# Designing a minibinder against a DUF4178 protein

Our target was a DUF4178 domain-containing protein from Planctomycetia, possibly just one domain of it. The site was a patch of strands and loops, with a little helix alongside.

Here is the target sequence: MFDFLFRRGNPTNDWQRSAHLSLSASLDVPEFKGLPLGASFDRVSELGRDDAVEFGSHCYYDLGVAIERSNENSISGFTIVLLDEEGDKFQPYRGELLWQGEPLDYLQLTQENLAETLGEWYWIDTDEDESIIFYEFPSHEIQIELTLSGHIKRFLVYQEAMLADPQQWDSYGITKPWIND

And here is the 74-residue minibinder we started from: SFYDLEDKFAQYSDFDPRANRPLAQEAVRIKRRYNKLIAGIERGDGRSYQDYRREYLDIRRDFFDWRDDYRRAQ

This is the structural model for those sequences.
């Protein structure tokens, strides 16, 4: 009911989805549809008009993706949704997902085999509802949200680390290995 | 109304998540809790009105706490 007021200035308002849309994302490069983080947001125009904007992320429910847009109109992050939580509107992502240039078999990936497949994470944050696993690269962060039983719900890729301040690392008792440094 | 918070979330559609990543992710998590609550109400998942109201007020408190942090970070 408020979409009219809050769609003002939304660049996707007039975008038309490509009839030949094919989705691919790379978690560690990182890229969405071959576009690196920092690329112009306008370059994902073939996704069409978003279904909603939530805190800077343009949501595409039927595709199982959300694209984060910075104030500089750049792609600052993306989310790949595999498991819809109760109340989420996202359909599962069905596109290609890459790690180190190779297709990930993300339907078989769980917390149990995650470290063997992607390597060691620097932090796992578990609360009463979910676990979040954190991977840190020199210029981006990957977060993986899991059910408490170890099933992956989402991959989240962002230009900035959640815990960027070294004083925070000490307070949580963590050490950040650089995976690609 | 349980739906009143939707307007509040919409007011921050232009939030720049790069300015403060922890605040951005907290906002997303609060919104997910809210979306779950609304979906449960609409689906009629068997919870009492008082259970819904208590959870709504908890989410509302967390949202306004987030908003205060956001305003201080600006």
């Amino acid at each position: 009911m408020f979409d009219f007021l809050f769609r003002r200035g939304n660049p996707t308002n007039d975008w038309q989805r490509s009839a030949h849309l094919s989705l691919s994302a790379s978690l560690d490069v990182p890229e969405f549809k071959g576009l690196p983080l920092g690329a112009s947001f306008d370059r994902v125009s073939e996704l069409g008009r978003d279904d909603a904007v939530e805190f800077g992320s343009h949501c595409y429910y039927d595709l199982g993706v959300a694209i984060e847009r910075s104030n500089e109109n750049s792609i600052s992050g993306f989310t790949i949704v595999l498991l819809d939580e109760e109340g989420d509107k996202f359909q599962p992502y069905r596109g290609e997902l890459l790690w180190q240039g190779e297709p990930l078999d993300y339907l078989q990936l769980t917390q149990e085999n995650l470290a063997e497949t992607l390597g060691e994470w620097y932090w796992i944050d578990t609360d009463e509802d979910e676990s979040i696993i954190f991977y840190e690269f020199p210029s981006h962060e990957i977060q993986i949200e899991l059910t408490l039983s170890g099933h992956i719900k989402r991959f989240l890729v962002y230009q900035e680390a959640m815990l960027a301040d070294p004083q925070q690392w000490d307070s949580y008792g963590i050490t950040k290995p650089w995976i690609n440094d | 109304s349980f739906y009143d918070l939707e307007d509040k979330f919409a007011q921050y559609s232009d939030f720049d998540p790069r300015a403060n990543r922890p605040l951005a992710q907290e906002a997303v998590r609060i919104k997910r809790r809210y979306n779950k609550l609304i979906a449960g109400i609409e689906r009629g998942d068997g919870r009492s009105y008082q259970d819904y109201r208590r959870e709504y007020l908890d989410i509302r408190r967390d949202f306004f706490d987030w908003r205060d942090d956001y305003r201080r970070a600006q």

Nothing here was measured: the structures and binding outcomes were all computed predictions. Mutations were always in the binder, and each design was built on the best so far, which I'll call the reference. At the outset that was the starting binder, which had no reliably predicted binding mode.

## F15M

Put simply, F15M made the binder stick far more tightly in the prediction. A defined complex appeared, with Met15, in a binder loop, resting against the target's Phe55. Perhaps flexible methionine fitted where a rigid ring could not. This became the reference.

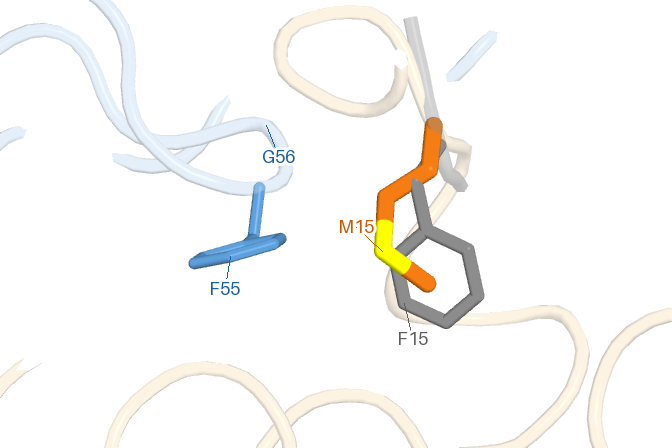
F15M beside target Phe55 and Gly56, with the old side chain gray, the new one orange and target residues blue. Here and below, any dashes link polar atoms that lie close in one sampled model; a bond that most other predictions lack is treated as absent in the text.

## M15F, R29E, K31E and R43K

For this binder, M15F, R29E, K31E and R43K together were predicted to hinder binding severely, so we kept the reference. The complex became uncertain again. In the reference, Arg29, Lys31 and Arg43 of the binder's second helix had formed salt bridges with target Glu145, Glu54 and Glu86, respectively. Putting acids opposite acids plausibly hurt, but we had also undone Met15, so the blame could not be divided.

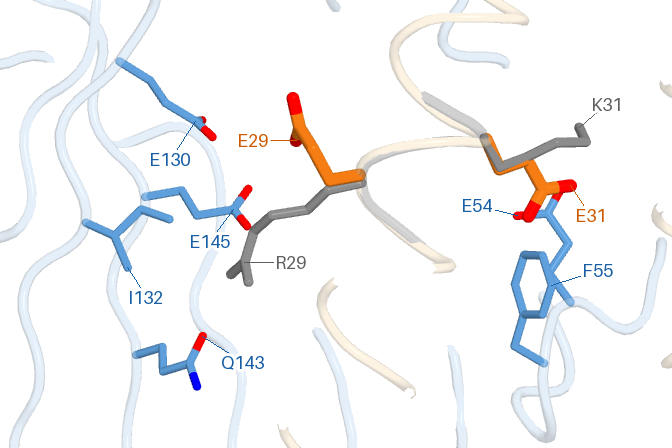
R29E and K31E, laid onto the reference pose, near target Glu54, Phe55, Glu130 and Glu145.

## Q11E, S13G, A27E and A39R

Q11E, S13G, A27E and A39R yielded a far looser predicted binder, with no dependable pose, and were dropped. The binder's Gln11 had only grazed target Phe6, and its Ala39 target Glu86 and Gly87. Its Ser13, however, had packed on target Val53 and shared a backbone hydrogen bond with Gly56, while its Ala27 lay against target Phe55. Glycine may have loosened the loop, or glutamate may have clashed with the ring.

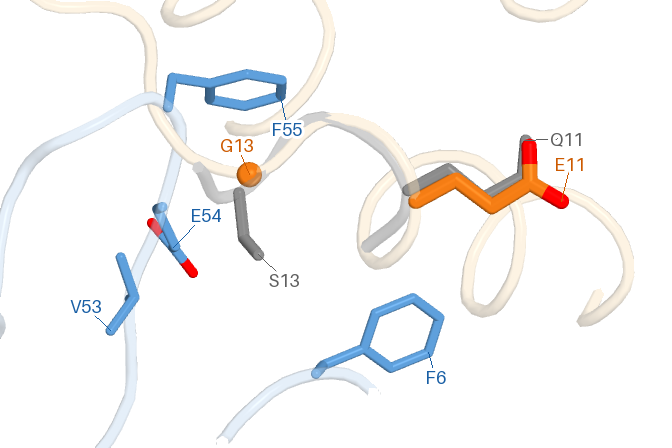
S13G and Q11E, laid onto the reference pose, near target Phe6, Val53, Glu54 and Phe55.

## K8L

Given K8L, the design was expected to surpass the reference in binding, and it took over that role. Neither side chain, in the first helix, touched the target consistently, so any effect was presumably indirect. Elsewhere, binder Lys31 gained packing on target Glu54 and binder Phe63 on target Phe55, while binder Arg18 lost its hydrogen bond to target Gln159.

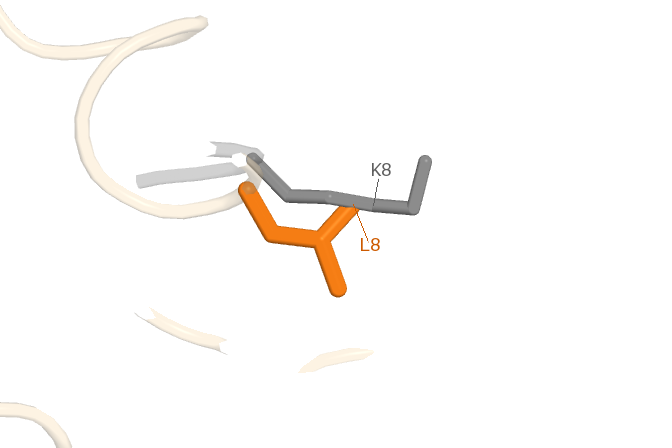
K8L, with no target residue close enough to be drawn.

## Q11Y, P17V, R29L and R32A

Once the binder took on Q11Y, P17V, R29L and R32A, its predicted engagement was badly impaired, and the reference stayed. No trustworthy pose remained. The binder's Gln11 had lacked a lasting contact, but its Pro17 had nestled against target Gly56 and Glu68. Its Arg29 had by now paired with target Glu130, and its Arg32 with Glu145. Losing those charges, or proline's rigidity, could have explained the result.

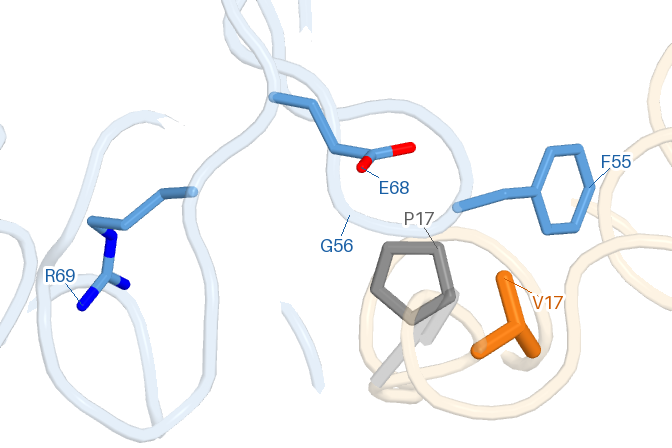
P17V, laid onto the reference pose, near target Phe55, Gly56, Glu68 and Arg69.

## Q11E, S13D, A27L and R32K

Q11E, S13D, A27L and R32K made the modelled binder stick much less tightly, and we set them aside. Locally, things looked reasonable. Binder Glu11 brushed target Arg7, Asp13 kept the backbone hydrogen bonds to target Phe55 and Gly56, Leu27 still met that ring, and Lys32 paired with target Glu85, Glu130 and Glu145. But the binder shifted: its Pro17 left target Gly56, and its Arg18 and Arg21 lost contacts with target Glu160. New salt bridges were no guarantee of a better design.

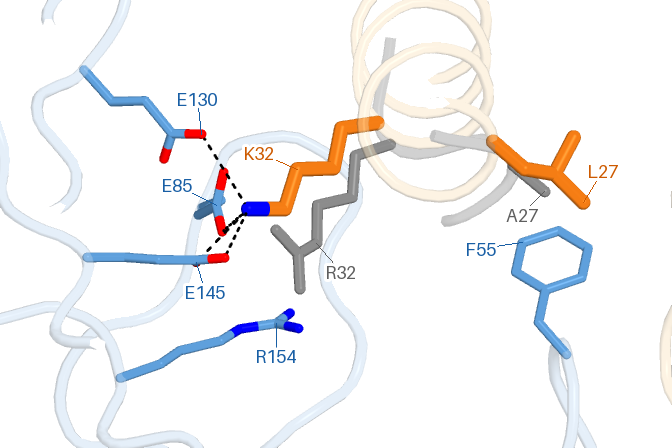
R32K and A27L near target Phe55, Glu85, Glu130, Glu145 and Arg154.

## G40R

For this binder, G40R was about binding-neutral in the prediction, and the reference stood. Like the glycine before it, the arginine in the second helix only skimmed target Glu86. Binder Arg43 already paired with that glutamate, perhaps leaving the newcomer little to add.

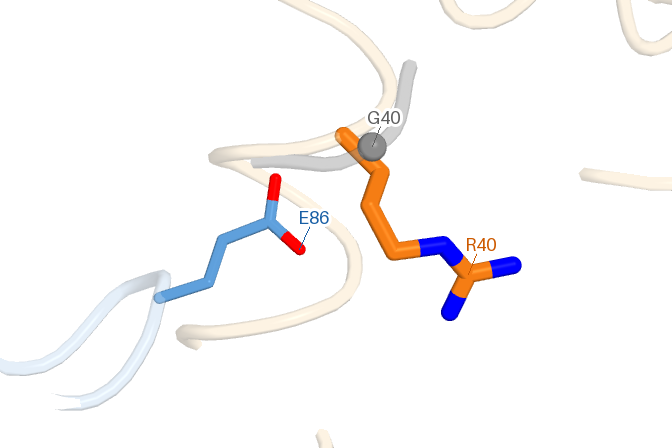
G40R near target Glu86.

## A27L

A27L, applied alone, yielded a much looser predicted binder and was not kept. Leucine packed on target Phe55, as alanine had, but the pose moved. Binder Phe9 and Tyr12 came off that ring and binder Asp14 lost its salt bridge to target Arg69, although binder Pro22 picked up target Leu163. The extra bulk apparently pried the interface apart, which could also have accounted for the earlier design containing A27L.

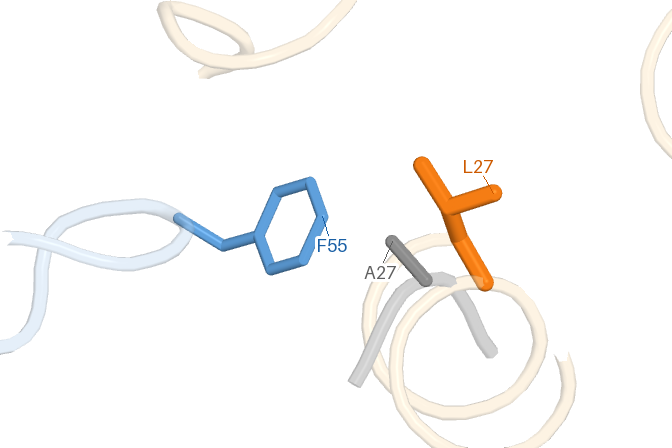
A27L beside target Phe55.

## A10G, Y12V, R21I and R32Y

Given A10G, Y12V, R21I and R32Y, the design was expected to fall far short of the reference, which we retained. Its placement on the target was uncertain. Binder Ala10 had made no regular contact, though glycine can weaken a helix. The other mutations removed Tyr12 from target Phe55, Arg21 from target Glu68 and Glu160, and Arg32 from target Glu145. Any of these might have mattered.

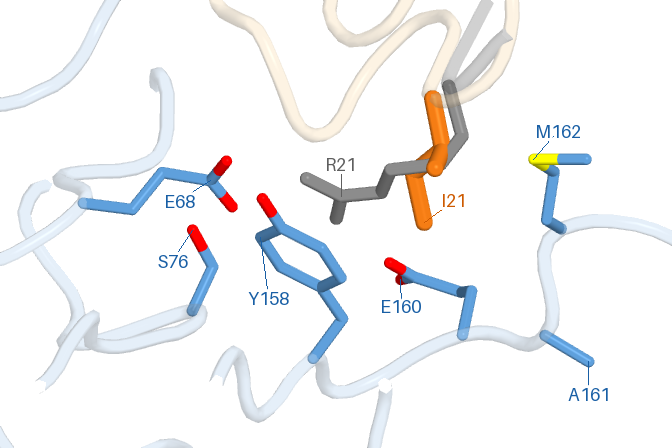
R21I, laid onto the reference pose, near target Glu68, Tyr158, Glu160 and Met162.

## A27Q

With A27Q, predicted engagement was severely impaired, so alanine stayed. Where its methyl group had rested on target Phe55, glutamine left no convincing complex. Polar and greasy replacements had now each fared badly on their own, suggesting that size was the problem.

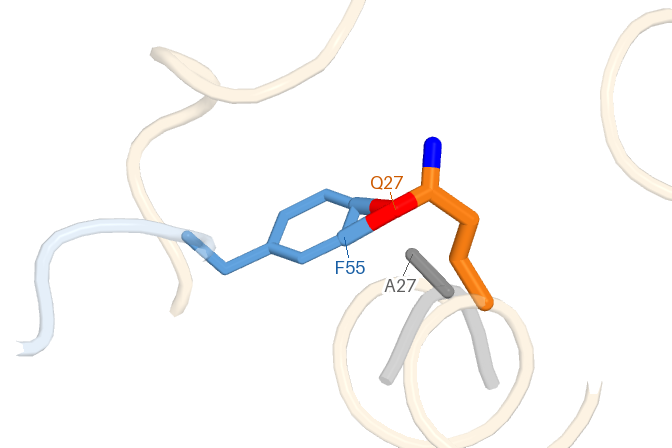
A27Q beside target Phe55.

## R21I

Put simply, R21I made the binder stick far less tightly in the model, and we discarded it. No clear binding mode survived. Arg21, in the second helix, had bridged target Glu68 and Glu160 while lying against Tyr158 and Met162. Isoleucine offered neither the charge nor the reach, which probably explained the loss.

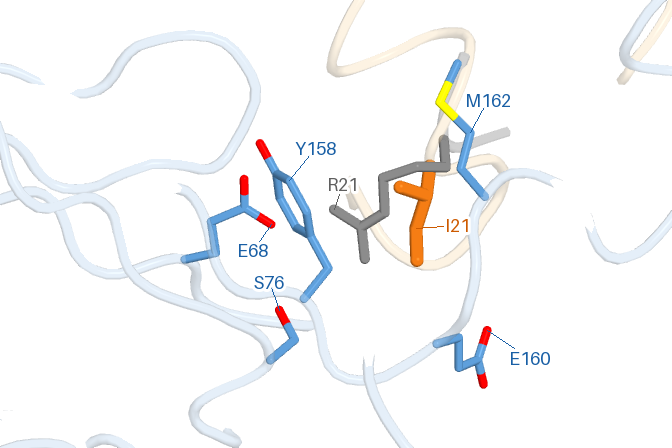
R21I near target Glu68, Ser76, Tyr158, Glu160 and Met162.

## A19P, V28I, G40R and R43K

For this binder, A19P, V28I, G40R and R43K were predicted to help binding, giving us a new reference. Loop position 19 still had no persistent target contact, and Ile28 packed on target Phe55 as valine had. The salt bridge to target Glu86 changed hands: Arg40 now made it, while Lys43 scarcely reached. Binder Ala10 and Pro17 gained packing on target Phe6 and Arg69, while binder Asp14 and Asn35 lost contacts with target Arg69 and Gly87. No single mutation could claim the credit.

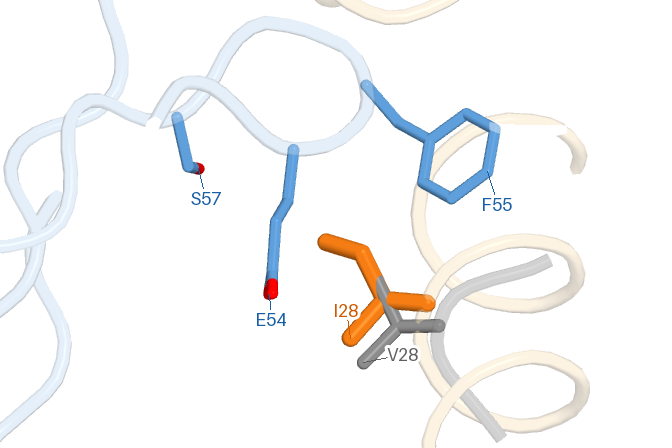
V28I near target Glu54, Phe55 and Ser57.

## R40N

R40N yielded a looser predicted binder, so arginine remained. The shorter, neutral asparagine hardly reached target Glu86, and binder Lys43 packed there without replacing the salt bridge. Taken with G40R, this suggested that Arg40 mattered once Arg43 was gone.

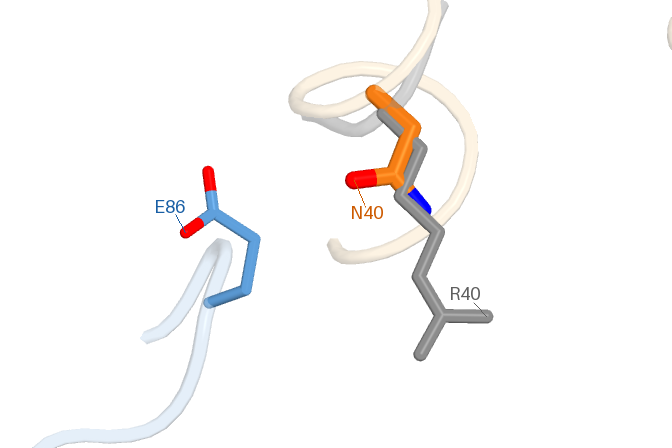
R40N near target Glu86.

## F9M

Given F9M, the design was expected to roughly equal the reference, which we left unchanged. Phe9, in the first helix, had packed on target Phe55, whereas methionine only grazed it; binder Ser13 also lost its packing on target Val53. These particular contacts seemed dispensable.

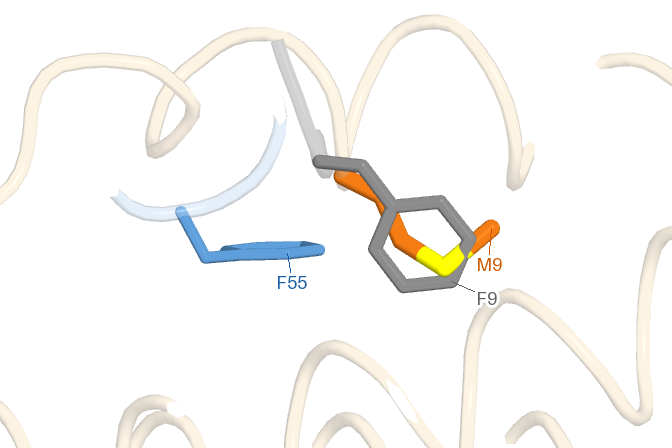
F9M near target Phe55.

## A10E

When the binder took on A10E, its predicted engagement was enhanced, and we kept the mutation. Glutamate, in the first helix, packed on target Phe6 as alanine had. Farther away, binder Gln25 gained a hydrogen bond to target Tyr158, and binder Ser13 came off target Val53. The contacts did not clearly explain the gain.

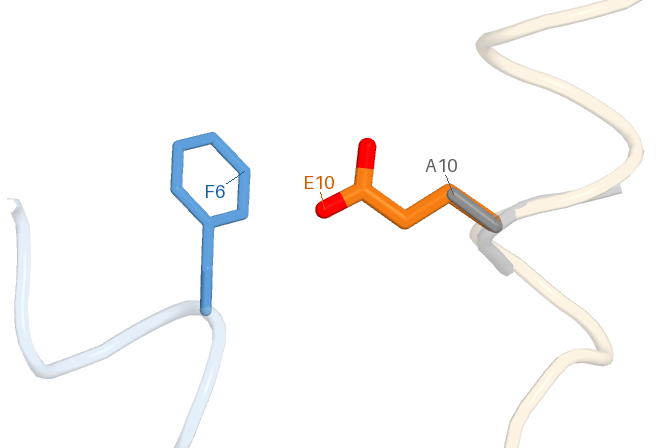
A10E beside target Phe6.

## What this target wants from a binder

That last design was the best overall, carrying K8L, A10E, F15M, A19P, V28I, G40R and R43K. It had a confidently modelled interface and was predicted to bind far better than the start.

Here is its sequence: SFYDLEDLFEQYSDMDPRPNRPLAQEAIRIKRRYNKLIARIEKGDGRSYQDYRREYLDIRRDFFDWRDDYRRAQ

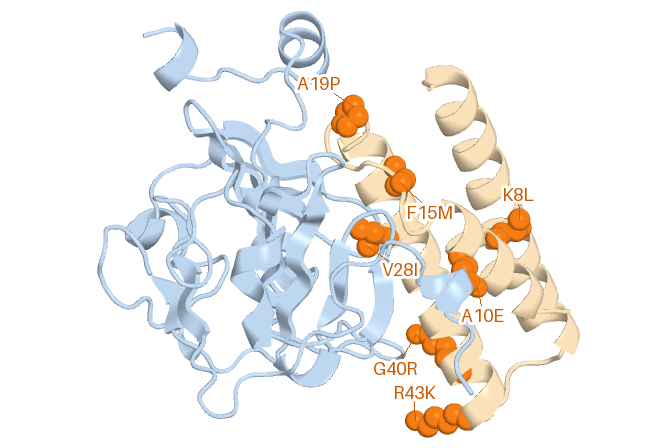
The final complex, with the target pale blue, the binder pale orange and side chains that differ from the start as orange spheres.

First, the predictions favored a snug, largely hydrophobic pocket around target Phe55, built from binder Phe9, Tyr12, Met15, Ala27, Ile28 and Phe63. Methionine did much better than phenylalanine at 15 and was tolerated at 9, while 27 did best kept small. Beside this pocket, binder Ser13 held target Phe55 and Gly56 backbone to backbone, and binder Pro17 packed on target Gly56, Glu68 and Arg69.

Second, they favored long, positive side chains facing the target's glutamates. The clearest cases were binder Arg21, between target Glu68 and Glu160, and an arginine within reach of target Glu86. Binder Arg18, Lys31 and Arg32 also formed salt bridges, though none was tested alone.

Finally, the predictions argued against enlarging Ala27, stripping the charge from Arg21, or leaving target Glu86 without a partner.